Engineer: The target is a Mobiluncus VapC family toxin from a type II toxin-antitoxin system: MIVDTSVLIAIMAREPGYREYLEKILRSDDTKISAGTAVEFELVARKYGNPPQVLHALGIEITPVDQTHLHWARYAIKNFARGSGSPAELNFGDCFSYAASRALNEPLLFKGTDFSATDVIAA

The starting antibody Fv is: VH: QVQLVQSGAEVKKPGASVKVSCKGSGYIFTKHPIHWVRQAPGQRLEWIGEIDAEDGEAKYNQKFKGRVTLTVDISASTAYMELSSLRSEDTAVYYCARLLNRRSPANLLGIWGQGTLVTVSS VL: DVVMTQSPLSLPVTPGEPASISCRSSQSLVDKYGVQVLNWYLQKPGQSPQLLIYGAFFLASGVPDRFSGSGSGTDFTLKISRVEAEDVGVYYCMQVLQTPRTFGQGTKVEIK

In silico complex, binder last:
């Protein structure tokens, strides 16, 4: 299972519904995050605590941004990013989470409808 | 559903041995170590050890080293704890337990067997 | 071995009142990444222990929001904002930083 920044922010901020995300992560044997997504998370989440400690405490594996990941990030830019004509309108950070999900062929855990107009499988 | 089901209660005499079984179901048995914990009447919980269900490598609380043996039977998805040279103070409920998430450093013993009462009496 | 010391050992409470349980370790429970590797368990009468709080702060699945964990290093606290009848049982802290893993003596919470 791949996790998006939106979920980790919800957990740290204790947003309504955060415990359902936490439960899914804890019950998964293999939760992963793109290294690109991890950078975004650490930038955004500093005001809520210590982001690297949260990733470690939840047992989340960081996966590399390699050539396969880049292939799928390019695919996202063409088909789902802002300016592509898609209602998905993925931003820069979203492309890393999308790409990890496709490169590893694993479902993506995300908040609300952030990736619903893409072809990722929701976790 | 993930479950750990233990063997039934046992009554033993001092000096005997006991072997308690713990059958795992609802998950891939080899992915998760099995931990053993006991609780004597009115006493705190006490960690006995853990066994890697894939390679059979065990770690023991030094207090029990030499008297306890942890094993697994992968084909039966079952872990075993054998305690030898039983004494009256070994009377306790013996639990097997499994981590909820194998990657978390917090070692989340979130799944417990029902417990096995072992009574050691002369 | 890491010695875990709980206080109080017995905690009679009136329903609706807050409760607080202290756990102290003989050495720091902070791992190399800064995680507080301390868990809390509740053992209800006649039942197996159940995970309540992990990593000192995180509520396990199905645990009500009236429970909270705090602390760092060697001093940890479990709080119940409003005790309910179903909260009776023995609460244990457990360190998981070192082998052997060790538990506190337990705190028996009961309705007075």
């Amino acid at each position: 299972m791949i996790v998006d920044t939106s979920v980790l922010i919800a957990i740290m901020a204790r947003e309504p519904g955060y415990r359902e995300y936490l439960e899914k992560i804890l019950r998964s044997d293999d939760t992963k995050i793109s290294a690109g997504t991890a950078v975004e998370f650490e930038l955004v989440a500093r005001k809520y605590g210590n982001p690297p400690q949260v990733l470690h405490a939840l047992g989340i594996e960081i996966t590399p941004v390699d050539q396969t990941h880049l292939h799928w990030a390019r695919y996202a830019i063409k088909n789902f990013a802002r300016g592509s004509g898609s209602p998905a309108e993925l931003n820069f950070g979203d492309c890393f989470s999308y790409a990890a999900s496709r490169a590893l062929n694993e479902p993506l855990l995300f908040k609300g409808t952030d990736f619903s107009a893409t072809d990722v499988i929701a976790a | 559903q993930v479950q750990l089901v233990q063997s039934g209660a046992e009554v033993k005499k001092p000096g005997a041995s006991v072997k308690v079984s713990c059958k795992g179901s609802g998950y891939i048995f080899t992915k998760h170590p099995i931990h053993w914990v006991r609780q004597a009447p009115g006493q705190r919980l006490e960690w006995i050890g853990e066994i890697d269900a894939e390679d059979g490598e065990a770690k023991y609380n030094q207090k029990f080293k030499g008297r306890v043996t942890l094993t697994v039977d992968i084909s039966a998805s079952t872990a075993y704890m054998e305690l030898s040279s039983l004494r009256s103070e070994d009377t306790a409920v013996y639990y097997c337990a499994r981590l909820l998430n194998r990657r978390s450093p917090a070692n989340l013993l979130g799944i417990w067997g029902q417990g096995t009462l072992v009574t050691v009496s002369s | 071995d890491v010695v875990m010391t709980q206080s109080p050992l017995s905690l009679p409470v009136t329903p609706g009142e807050p409760a607080s349980i202290s756990c102290r370790s003989s050495q720091s429970l902070v791992d190399k990444y800064g995680v507080q590797v301390l868990n809390w368990y509740l053992q209800k009468p006649g039942q197996s222990p159940q995970l309540l709080i992990y990593g000192a702060f995180f509520l396990a699945s199905g645990v009500p929001d009236r429970f909270s964990g705090s602390g760092s290093g060697t001093d940890f606290t479990l709080k119940i904002s409003r005790v309910e009848a179903e909260d009776v049982g023995v609460y244990y802290c457990m360190q998981v930083l070192q082998t052997p893993r060790t538990f506190g003596q337990g705190t028996k919470v009961e309705i007075k």

Where does it sit?

Analyst: Across a helical surface including Arg19, Leu26, His56 and Ala57, beside an acidic patch of Asp29, Asp30 and Glu61. Antibody residues are marked HC or LC for heavy or light chain and numbered sequentially along each; target residues have no prefix. All structures and binding outcomes here are computer predictions, not measurements.

Engineer: What does LC Phe58Trp do in CDR-L2?

Analyst: Predicted affinity rises. The phenylalanine only grazes Ala57, whereas tryptophan rests against Leu22, Ala57 and Leu58, probably burying more nonpolar surface. Although HC Arg103 loses its hydrogen bond to the Asp29 backbone, this becomes the best design so far.

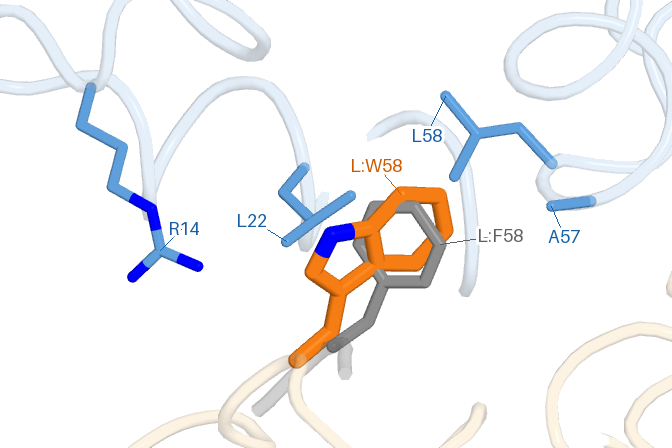
LC Phe58Trp, with the old side chain gray, the new one orange, and target residues Arg14, Leu22, Ala57 and Leu58 blue. The close-ups each come from a single predicted structure, whose polar contacts are dashed; the text goes by what most predictions agree on, which may be fewer bonds.

Engineer: And HC Arg103Tyr, in CDR-H3?

Analyst: Predicted binding is weaker. Arginine forms salt bridges with Asp30 and Glu61 and lies against Gly59. Tyrosine contacts Asp29 and Gly59 but is uncharged, which likely suits this acidic patch less well. Arginine stays.

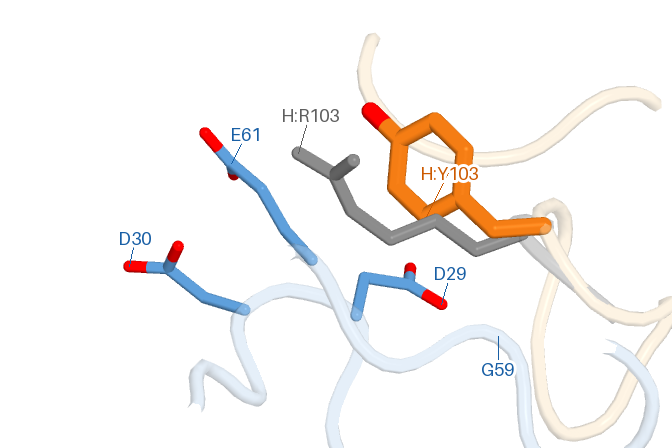
HC Arg103Tyr beside Asp29, Asp30, Gly59 and Glu61.

Engineer: What about HC Leu100Phe in the same loop?

Analyst: Predicted binding is essentially unchanged. Leucine brushes Leu26 and Arg27, and the ring settles against Arg27 without evident benefit, so leucine is retained.

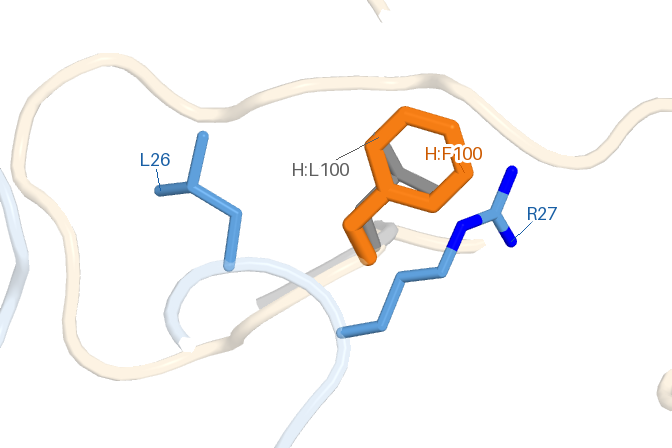
HC Leu100Phe with Leu26 and Arg27.

Engineer: How does HC Arg103Leu fare?

Analyst: Predicted affinity falls, and the variant is dropped. Leucine keeps the Gly59 contact but cannot pair with Asp30 or Glu61. Together with the tyrosine result, this suggests that positive charge matters here.

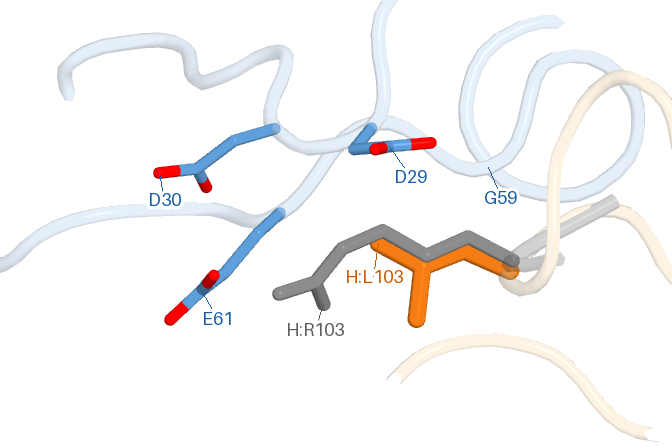
HC Arg103Leu near Asp29, Asp30, Gly59 and Glu61.

Engineer: And HC Leu108Ile, further along CDR-H3?

Analyst: Predicted affinity is about the same. Either isomer only skims Leu26, so moving the branch point seems to matter little. The replacement is not kept.

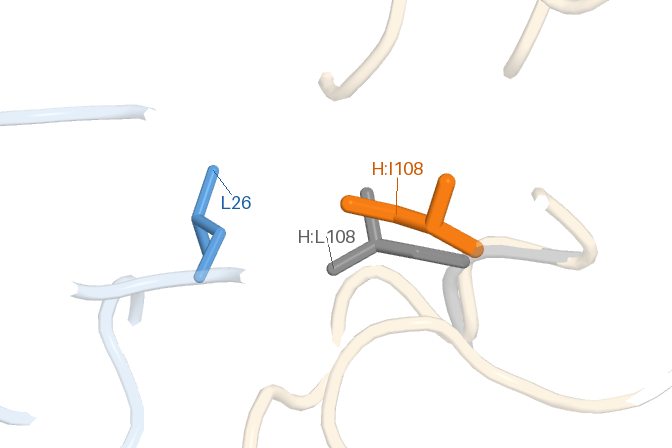
HC Leu108Ile next to Leu26.

Engineer: What happens with LC Tyr54Met, in the framework?

Analyst: This variant is expected to be a stronger binder and becomes the best design so far. Tyrosine lies against Leu22 and Leu26, methionine against Leu26 alone. A fully nonpolar side chain might suit these leucines, but the contacts don't explain the gain.

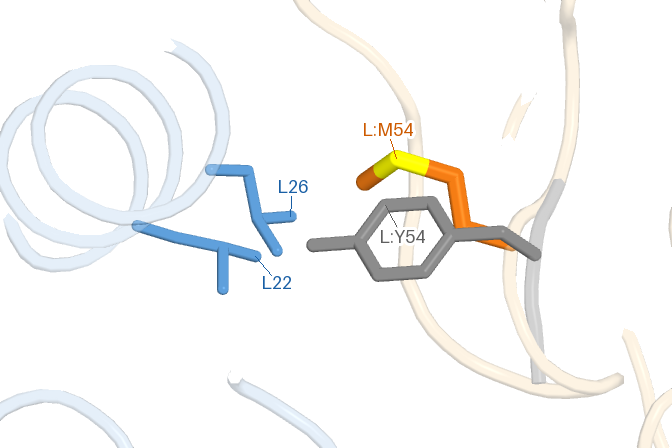
LC Tyr54Met with Leu22 and Leu26.

Engineer: Suppose HC Arg103Tyr is combined with LC Leu59Glu in CDR-L2?

Analyst: Predicted binding is reduced, so neither is kept. Tyrosine touches Asp29 and Gly59 but gives up the arginine's salt bridge to Glu61. Glutamate preserves the leucine's contact with Arg19 and adds salt bridges to Arg14 and Arg19. Elsewhere, hydrogen bonds disappear between HC Asn101 and the Leu26 backbone, and between the LC Ala60 backbone and Arg19. Since the tyrosine is unfavorable alone, the glutamate's own effect is unclear.

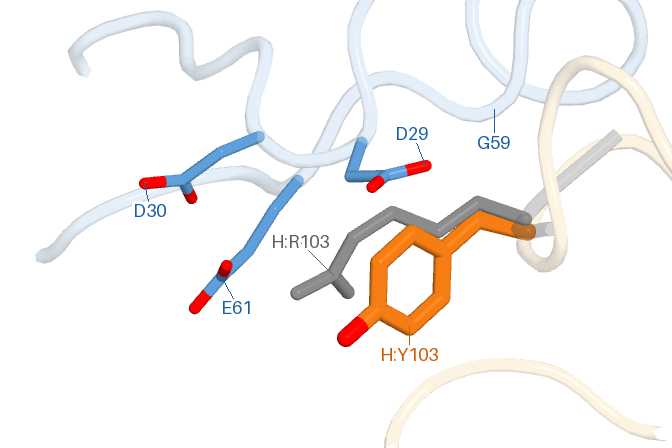
HC Arg103Tyr among Asp29, Asp30, Gly59 and Glu61.

Engineer: And LC Leu59Ala by itself?

Analyst: Predicted affinity is lower. Leucine leans on Arg19, while alanine scarcely reaches Arg19 or Leu22. LC Trp58 gains contact with Val54, but the LC Ala60 backbone loses its hydrogen bond to Arg19. Leucine may help hold that arginine in place, and it stays.

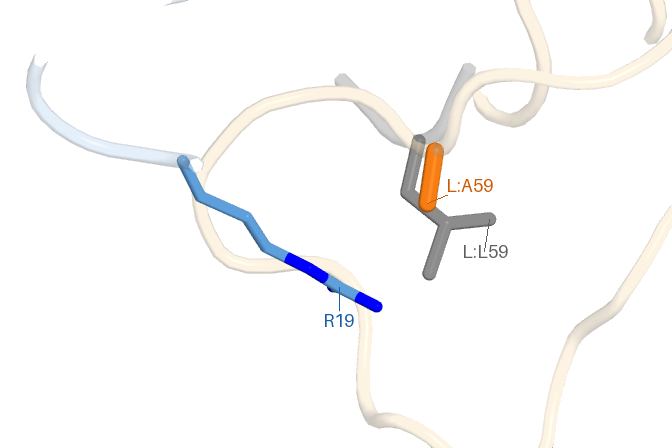
LC Leu59Ala beside Arg19.

Engineer: What does LC Tyr33Gln do in CDR-L1?

Analyst: It leaves predicted binding much the same. Both residues lie against His56 and hydrogen-bond to Gln53 through their own backbone, so the ring appears dispensable. HC Asn101 loses its bond to the Leu26 backbone, and tyrosine is retained.

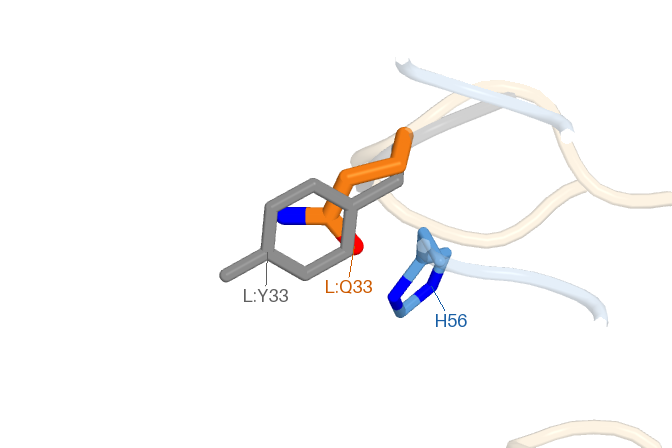
LC Tyr33Gln with His56.

Engineer: How about LC Met54Trp together with LC Ser61Arg in CDR-L2?

Analyst: Predicted binding is improved, and both carry forward. Where methionine meets Leu26, tryptophan spans Leu22, Leu26, Ala57 and Leu58. LC Trp58 in turn leaves Leu22, Ala57 and Leu58 for Ile11. Like serine, the new arginine contacts Glu23 and hydrogen-bonds to it, now through its backbone, though it sits near the similarly charged Arg27. Broader hydrophobic coverage is a plausible cause, but neither replacement can be credited separately.

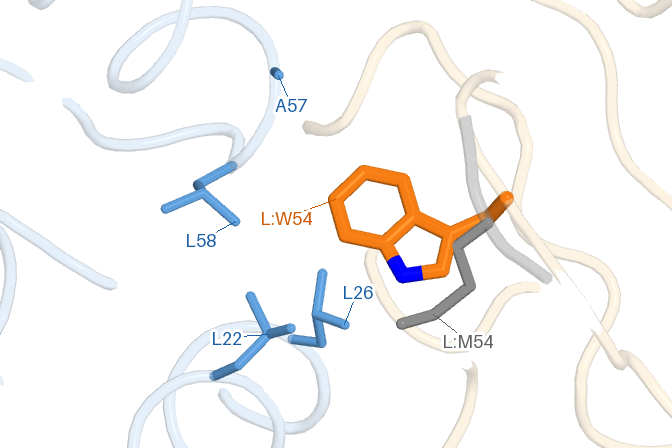
LC Met54Trp with Leu22, Leu26, Ala57 and Leu58.

Engineer: And HC Leu108Met?

Analyst: Predicted affinity is higher, making this the best design so far. Leucine by now sits against Leu26, and methionine only grazes it. Meanwhile HC Leu100 gains contact with Leu26, and LC Trp54 loses Leu22. The direct contacts don't account for the gain; neighboring side chains may fit together better.

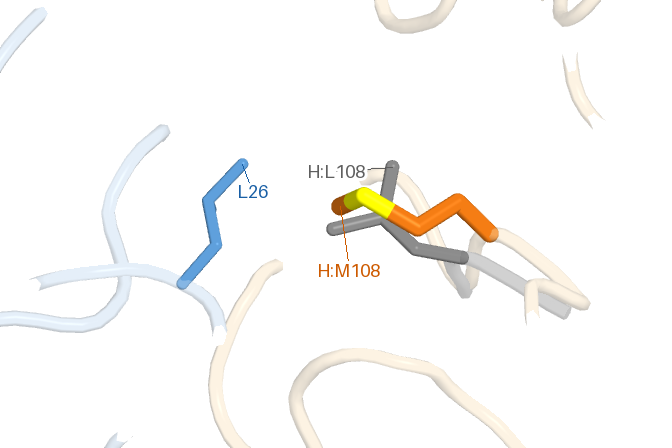
HC Leu108Met beside Leu26.

Engineer: What comes of HC Ser104Asp in CDR-H3 plus LC Trp54Met?

Analyst: Predicted affinity falls sharply, and both are discarded. Beforehand, serine hydrogen-bonds to the Ala57 backbone and tryptophan covers Leu26, Ala57 and Leu58. Afterwards the antibody cannot be placed reliably, so its contacts are unknown. Aspartate may be unwelcome beside a backbone carbonyl, and methionine offers less surface, but their effects cannot be separated.

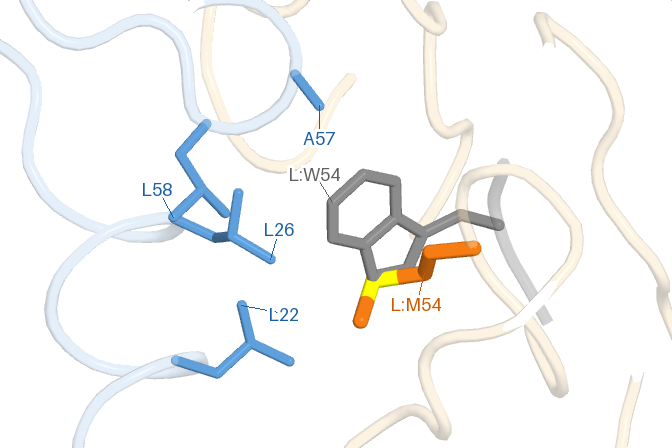
LC Trp54Met near Leu22, Leu26, Ala57 and Leu58.

Engineer: What about HC Arg102His, also in CDR-H3?

Analyst: Predicted binding hardly changes. A salt bridge with Asp30 gives way to contact with Asp29. HC Lys31 also loses its bridge to Asp30, while the LC Gly34 backbone gains a hydrogen bond to Gln53. Charge seems less important here than at HC Arg103, though the arginine stays.

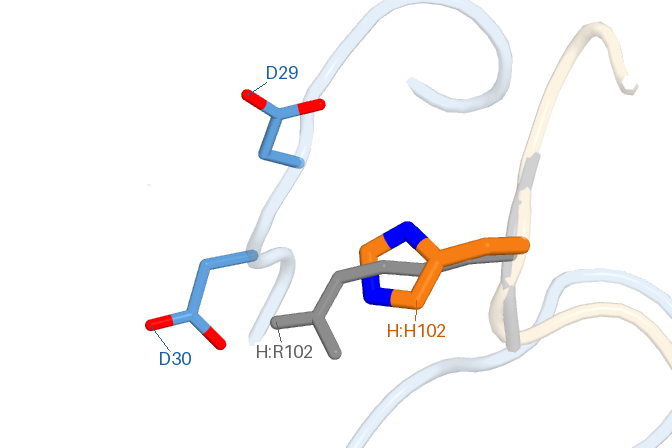
HC Arg102His with Asp29 and Asp30.

Engineer: And LC Asp31Glu in CDR-L1?

Analyst: Predicted affinity holds roughly level. Either carboxylate hydrogen-bonds to His56, so the extra length appears tolerated. The LC Gly34 backbone again gains a bond to Gln53, but the replacement is not adopted.

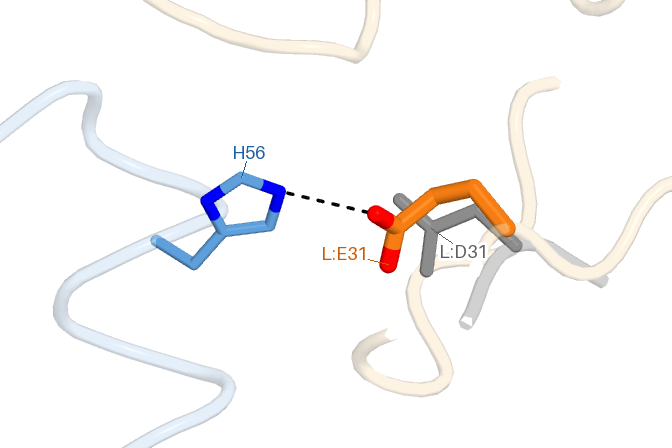
LC Asp31Glu next to His56.

Engineer: Which design is best overall?

Analyst: The one carrying HC Leu108Met, LC Tyr54Trp, LC Phe58Trp and LC Ser61Arg, whose predicted binding is far stronger than the start's. Its sequence is: VH: QVQLVQSGAEVKKPGASVKVSCKGSGYIFTKHPIHWVRQAPGQRLEWIGEIDAEDGEAKYNQKFKGRVTLTVDISASTAYMELSSLRSEDTAVYYCARLLNRRSPANMLGIWGQGTLVTVSS VL: DVVMTQSPLSLPVTPGEPASISCRSSQSLVDKYGVQVLNWYLQKPGQSPQLLIWGAFWLARGVPDRFSGSGSGTDFTLKISRVEAEDVGVYYCMQVLQTPRTFGQGTKVEIK

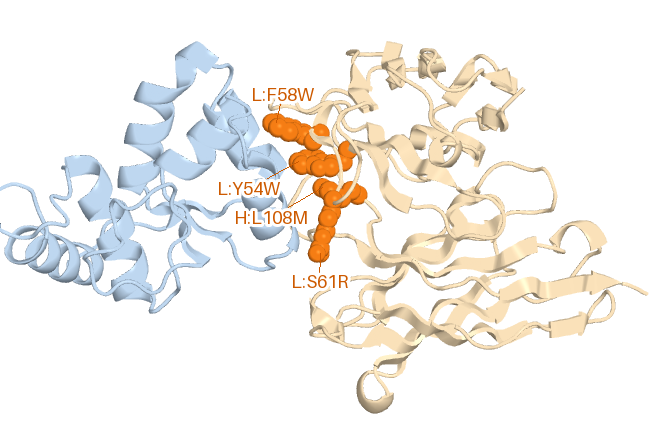
The whole final complex, with the target pale blue, the antibody pale orange and side chains that differ from the start as orange spheres.

Engineer: What does this target want from a binder?

Analyst: At the acidic patch, the predictions favor a long, positive side chain, with HC Arg103 reaching Asp30 and Glu61. Along the helices they favor bulky nonpolar residues: LC Leu59 against Arg19, LC Trp58 by Ile11 and Arg14, and LC Trp54 over Leu26, Ala57 and Leu58. The gain with LC Trp54 is seen only together with LC Arg61, which ends up salt-bridged to Glu23. Near Leu26, HC Met108 is preferred to leucine.

The modelled interface also keeps hydrogen bonds from HC Asn101 and HC Ser104 to the target backbone, and a salt bridge from LC Asp65 to Arg19. HC positions 100 and 102 and LC positions 31 and 33 tolerate the alternatives tried. The predictions argue against uncharged replacements for HC Arg103, trimming LC Leu59 to alanine, and combining HC Ser104Asp with LC Trp54Met.